# Designing a minibinder against a Haloarchaeobius SRPBCC protein

The target is an SRPBCC domain-containing protein from Haloarchaeobius. The site is a mainly helical and loop surface, where a small hydrophobic patch lies among many acidic side chains. The binder has 63 residues and presents two helices to this surface.

Target sequence: MNEVEAAIEIDAPVDVVWTVLTDFEQYSEWNPYITAASGAATEGSRVEIRLTAQGGRTIRLAPQLDTVIENEVLEWSAQYLAPRLFHERHTIELEPSDDAETRVVQRVSFTGISADQMFSEASIRDGIEAMNQALKERTESLVVL

Starting binder: LNIKPKKPMEKRSIAAVVFMLKVVEKNIKLLGGADPDLSKRRINGSIKTIKRILGKYYTGIPQ

However plausible they look, all structures and binding effects described here are computed, and none has been measured. Each round mutates the reference, meaning the best design so far, and is compared with it. Mutations always refer to the binder.

## Helix 1 and the hydrophobic patch

Q: Round 1 applies F19E/M20H to the starting design. What happens?

A: Predicted affinity falls steeply. In helix 1 of the reference, F19 rests against target V16, T19 and L142, while M20 also touches target T19. The variant cannot be placed on the target with confidence. A carboxylate is probably a poor substitute for a ring on this largely nonpolar patch, but the effects of the two mutations cannot be separated.

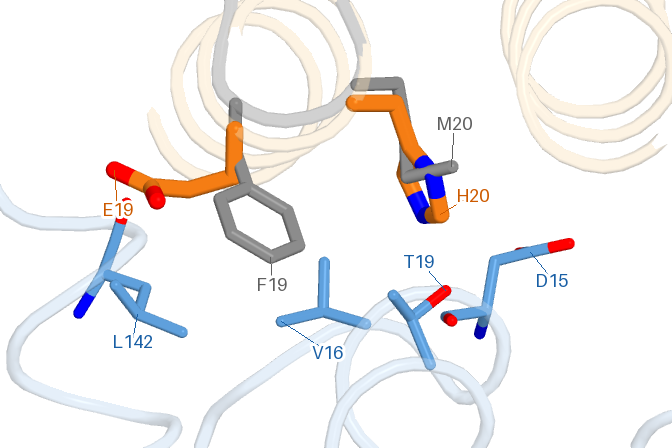
F19E/M20H is laid onto the earlier pose near target D15, V16, T19 and L142, with old side chains gray, new ones orange and target residues blue. Only one of the repeated predictions is pictured each time, with dashes for its possible hydrogen bonds; the text counts only contacts that most of the models share.

Q: What does R12N do in round 2?

A: It ranks far worse. Binder R12 reaches from helix 1 to form salt bridges with target D11 and E101 and a hydrogen bond to the backbone of A100. It also lies against target D11, A100 and V143. With asparagine, no reliable binding mode emerges, plausibly because a short, neutral side chain can neither span this region nor complement its charge.

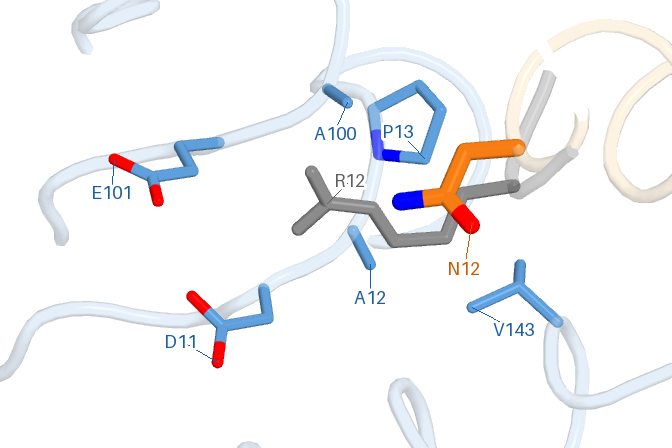
R12N is shown with target D11, A100, E101 and V143.

Q: How does E10K/F19I fare in round 3?

A: Computed binding goes down sharply. Binder E10, in a loop, touches target A100 and sits near the like charge of D98, so lysine might relieve some repulsion. Isoleucine, meanwhile, replaces the ring covering target V16, T19 and L142. The variant's placement is uncertain, and this pair cannot tell us what E10K would do alone.

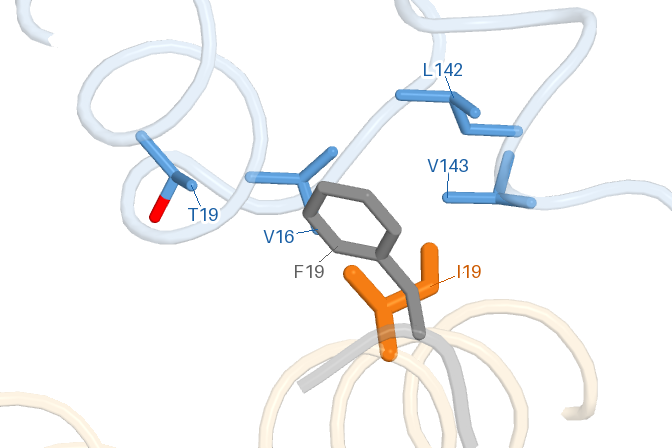
F19I is shown with target V16, T19, L142 and V143.

Q: Round 4 puts two valines into helix 1 with A15V/F19V. What follows?

A: The pair is expected to reduce affinity greatly. Binder A15 fits against target V143 and L145, and valine adds bulk there while removing it at position 19. No dependable pose results. Both positions stay hydrophobic, so shape, or valine's weak preference for helices, may be the problem.

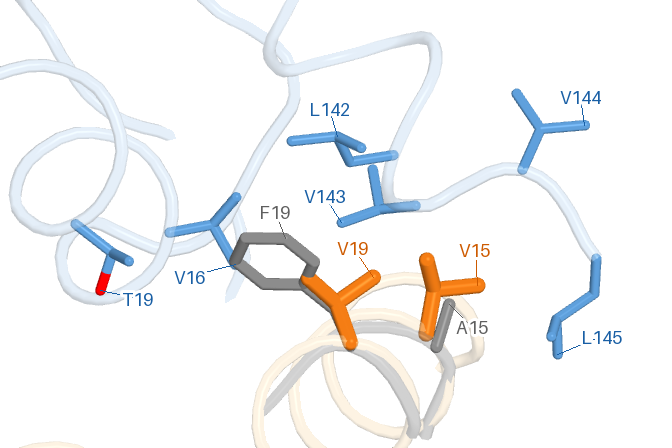
A15V/F19V is overlaid on the earlier pose beside target V16, T19, L142, V143 and L145.

## The acidic edges

Q: What comes of exchanging one basic residue for another with K26R in round 5?

A: Predicted affinity rises greatly, and this variant becomes the reference. Binder K26, in helix 1, only grazes target Q26, whereas arginine forms a salt bridge with target D23. The close approach of binder E10 to target D98 also disappears. Since the charge is unchanged, the gain probably reflects arginine's longer reach and its broad guanidinium group, which pairs well with a carboxylate.

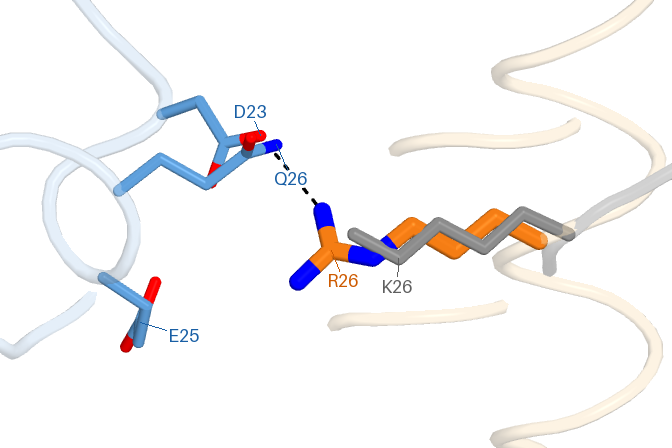
K26R is shown with target D23, E25 and Q26.

Q: Round 6 makes K7N in the loop before helix 1. How does it rank?

A: It ranks far worse. Binder K7 forms a salt bridge with target D99, while asparagine finds no lasting partner. Binder E10 also leaves target A100, K11 leaves target L145, and R12 loses its bridge to target D11. New contacts, from binder M9 to target D98 and A100 and from binder K56 to target D99, evidently do not compensate. K7 may help position this whole end of the binder.

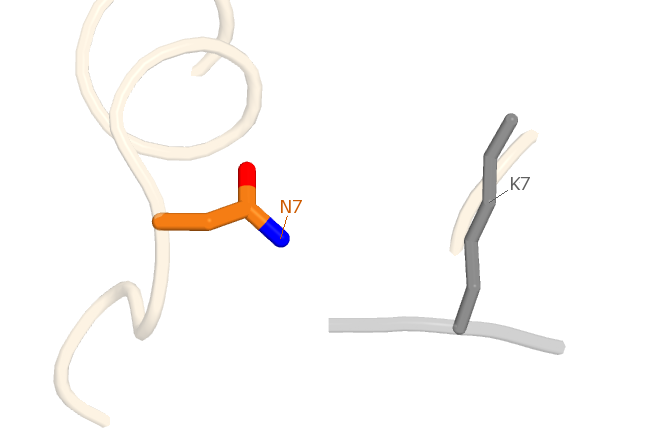
K7N is shown with the old binder laid onto the new pose, and no target residue is close enough to be drawn.

## The nonpolar face of helix 1

Q: What does F19I do by itself in round 7?

A: Computed binding goes down a long way. The variant has no trustworthy pose, even with R26 present. Hydrophobicity alone therefore seems insufficient at binder position 19: compact, branched isoleucine probably cannot cover target V16, T19 and L142 as a flat phenyl ring does.

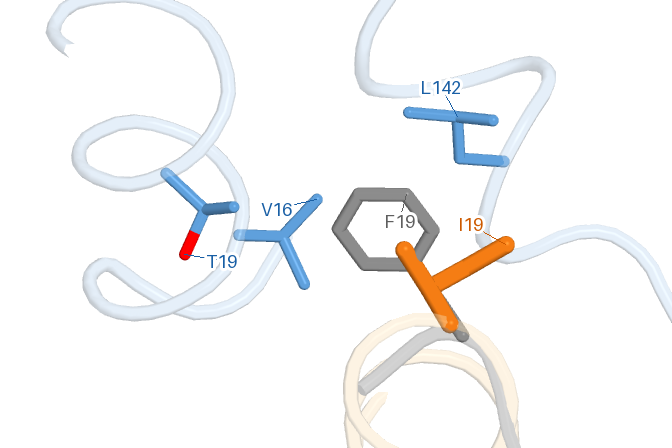
F19I is superimposed on the earlier pose next to target V16, T19 and L142.

Q: And A15E in round 8?

A: Predicted affinity falls sharply. The binder's alanine tucks its methyl group against target V143 and L145, and with glutamate the complex is no longer modelled with confidence. The larger side chain probably crowds this spot, and it brings a negative charge to nonpolar neighbours on an already acidic target.

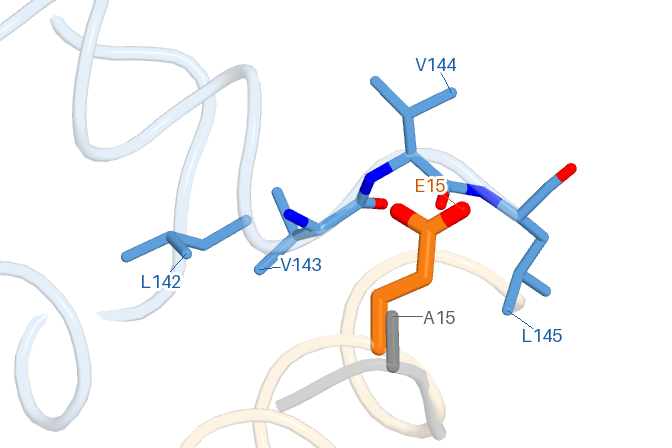
A15E is laid onto the earlier pose beside target L142, V143, V144 and L145.

## Helix 2 and the target's loops

Q: Round 9 makes L38Y in helix 2. What is the result?

A: It ranks worse. Binder L38 only brushes target E25, while tyrosine settles against target A40. Nearby, binder R42 gains a hydrogen bond to target T22 but loses its salt bridge to E25, and binder E10 loses contact with target A100. The ring's new contact may be worth less than those it disturbs.

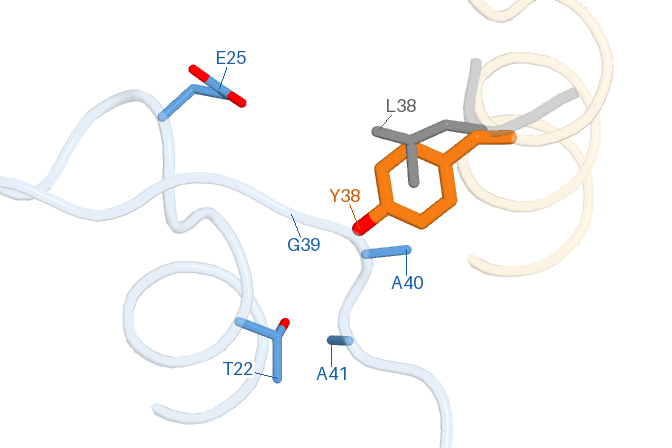
L38Y is shown with target T22, E25 and A40.

Q: How does R12K compare in round 10?

A: Computed binding is about the same, and the reference keeps R12. Lysine gives up the salt bridges to target D11 and E101 and the hydrogen bond to A100. It instead bonds to the backbone of target D11 and lies along P13, A100 and V143. Taken with R12N, this suggests that a long, positive side chain matters more than those particular bridges.

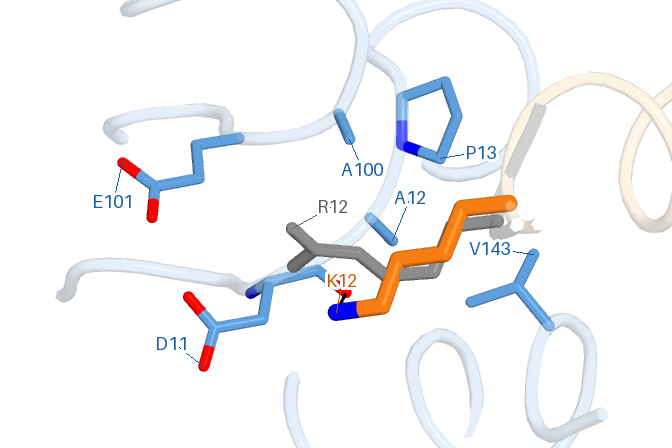
R12K is shown among target D11, P13, A100, E101 and V143.

Q: What happens with R42F/G45N, both in helix 2, in round 11?

A: The pair is expected to enhance affinity, and both mutations join K26R in the reference. Binder R42 forms salt bridges with target D23 and E25, whereas phenylalanine simply rests against D23. Neither glycine nor asparagine at position 45 holds a steady target contact.

Elsewhere, binder R12 gains a hydrogen bond to the backbone of target D11 and loses its bridge to E101. Binder Y57 gains a hydrogen bond to target D99, which binder K56 stops touching. The ring's packing could help, as could stiffening the helix by replacing glycine, but neither mutation can be credited alone.

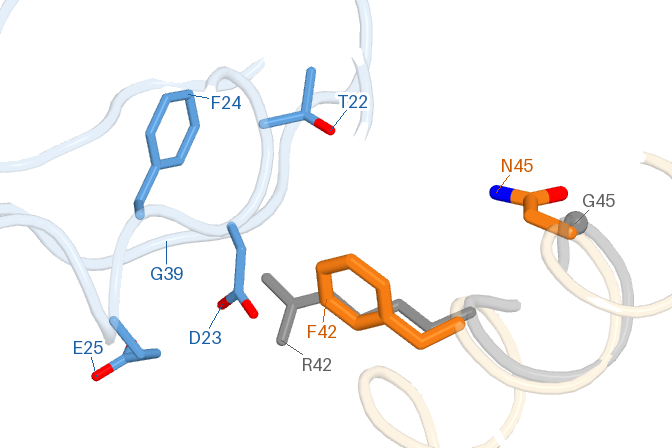
R42F/G45N is shown with target T22, D23, F24 and E25.

## The surface around target T19 and D23

Q: Round 12 adds a hydroxyl with F19Y. What does that do?

A: Predicted affinity falls a great deal. Tyrosine still meets target V16, T19 and L142. However, binder A16 loses target P13 and binder Y57 loses target D99, although binder R12 regains its bridge to target E101. The ring's own contacts do not explain so large a drop. The hydroxyl may be costly to bury, or may nudge the helix out of place.

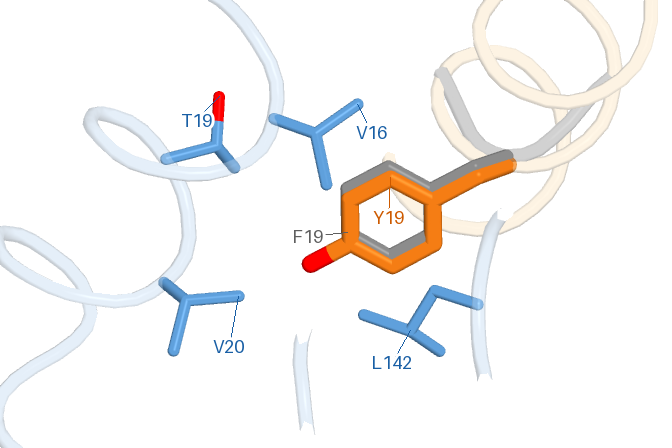
F19Y is shown against target V16, T19, V20 and L142.

Q: What is the effect of R26Q in round 13?

A: The variant ranks far worse. The salt bridge to target D23 is gone, and the binder adopts a different pose in which its glutamine only skims target L142 and V144. Lysine also does much less well here, so arginine's charge and geometry together probably help orient the binder.

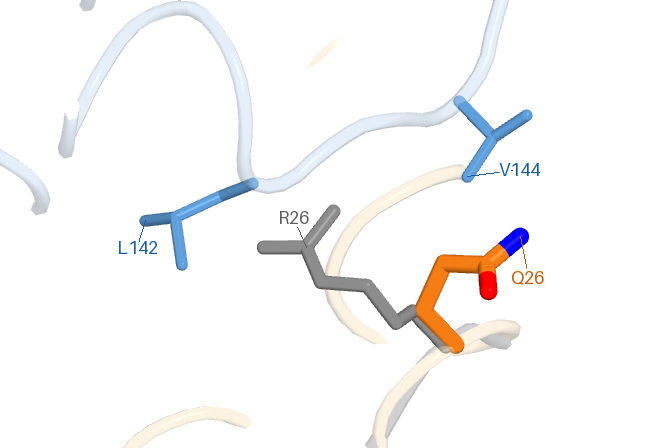
R26Q is shown near target L142 and V144, with the old binder laid onto the new pose.

Q: How does F42Y fare in round 14?

A: Computed binding goes down. Tyrosine keeps the contact with target D23, but binder R12 loses its salt bridge and backbone hydrogen bond to target D11, and binder A16 parts from target P13. The hydroxyl may shift the binder enough to loosen these distant contacts.

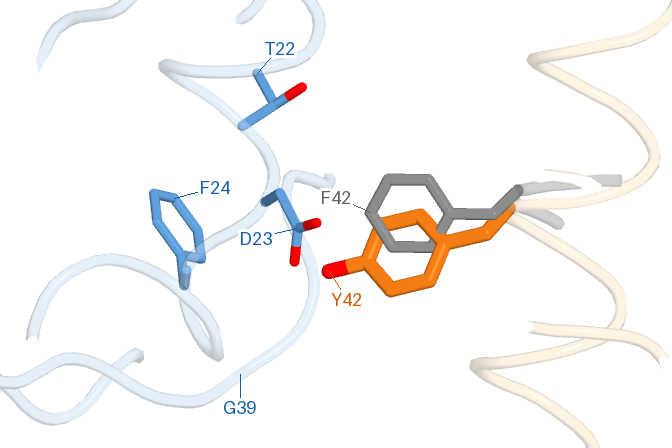
F42Y is shown with target T22, D23, F24 and G39.

## Basic side chains near target D99

Q: Round 15 combines K7R/R12T. What follows?

A: The pair is expected to reduce affinity severely. In the reference, binder K7 pairs with target D99, and binder R12 engages target D11, A100 and V143. The variant finds no convincing placement. Short, neutral threonine is the likelier culprit given R12N, but a contribution from K7R cannot be excluded.

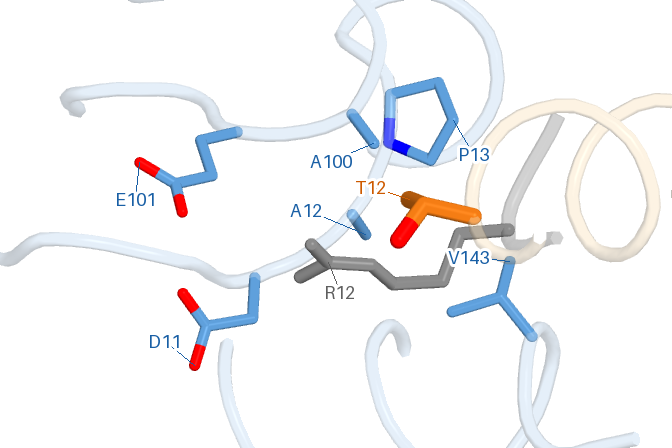
R12T is overlaid on the earlier pose with target D11, A100, E101 and V143.

Q: What does K56R in helix 2 do in round 16?

A: Predicted affinity rises, and the mutation is carried forward. Arginine keeps lysine's salt bridge to target D15 and also lies against target D99, while binder Y57 loses its hydrogen bond to D99. The larger side chain seems better able to reach both acidic residues at once.

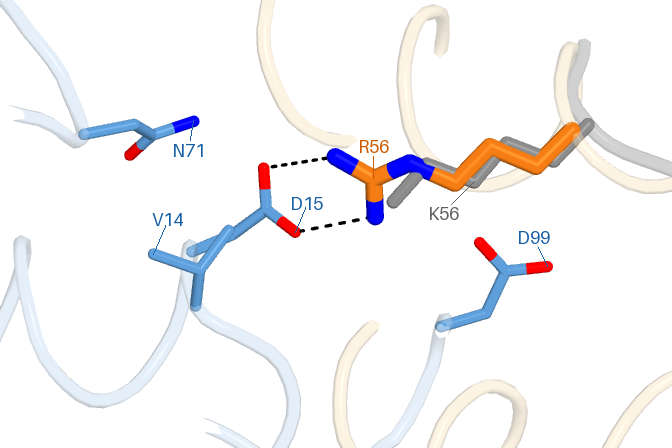
K56R is shown with target V14, D15, N71 and D99.

## The whole interface

The best design overall carries K26R/R42F/G45N/K56R. It ranks far better than the starting binder, and its interface is modelled with confidence.

Final binder: LNIKPKKPMEKRSIAAVVFMLKVVERNIKLLGGADPDLSKRFINNSIKTIKRILGRYYTGIPQ

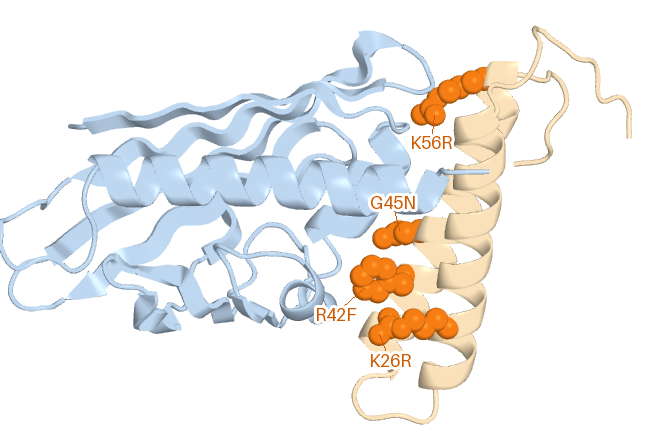
The whole final complex is shown with the target pale blue, the binder pale orange and the side chains that differ from the start as orange spheres.

At the hydrophobic patch, the predictions favor a closely fitted helix 1. Binder position 19 does best with phenylalanine against target V16, T19 and L142, and position 15 with small, nonpolar alanine against target V143 and L145.

Around that patch, they favor long, basic side chains on the binder: lysine at 7 for target D99, arginine or lysine at 12 near target D11 and A100, and arginine at 56 for target D15 and D99. Arginine is also strongly preferred at 26, although its bridge to target D23 is not among the steady contacts of the final model. On helix 2, F42 and N45 are favored as a pair. Binder K48 and R52 add salt bridges to target E70, and R52 to target D15, but neither position is tested.

The predictions argue against acidic or branched replacements at binder positions 15 and 19, though A15V and F19E appear only alongside other mutations. They also argue against shorter, neutral side chains at 7, 12 and 26, and against tyrosine at 19, 38 or 42, even where it keeps or adds a local contact.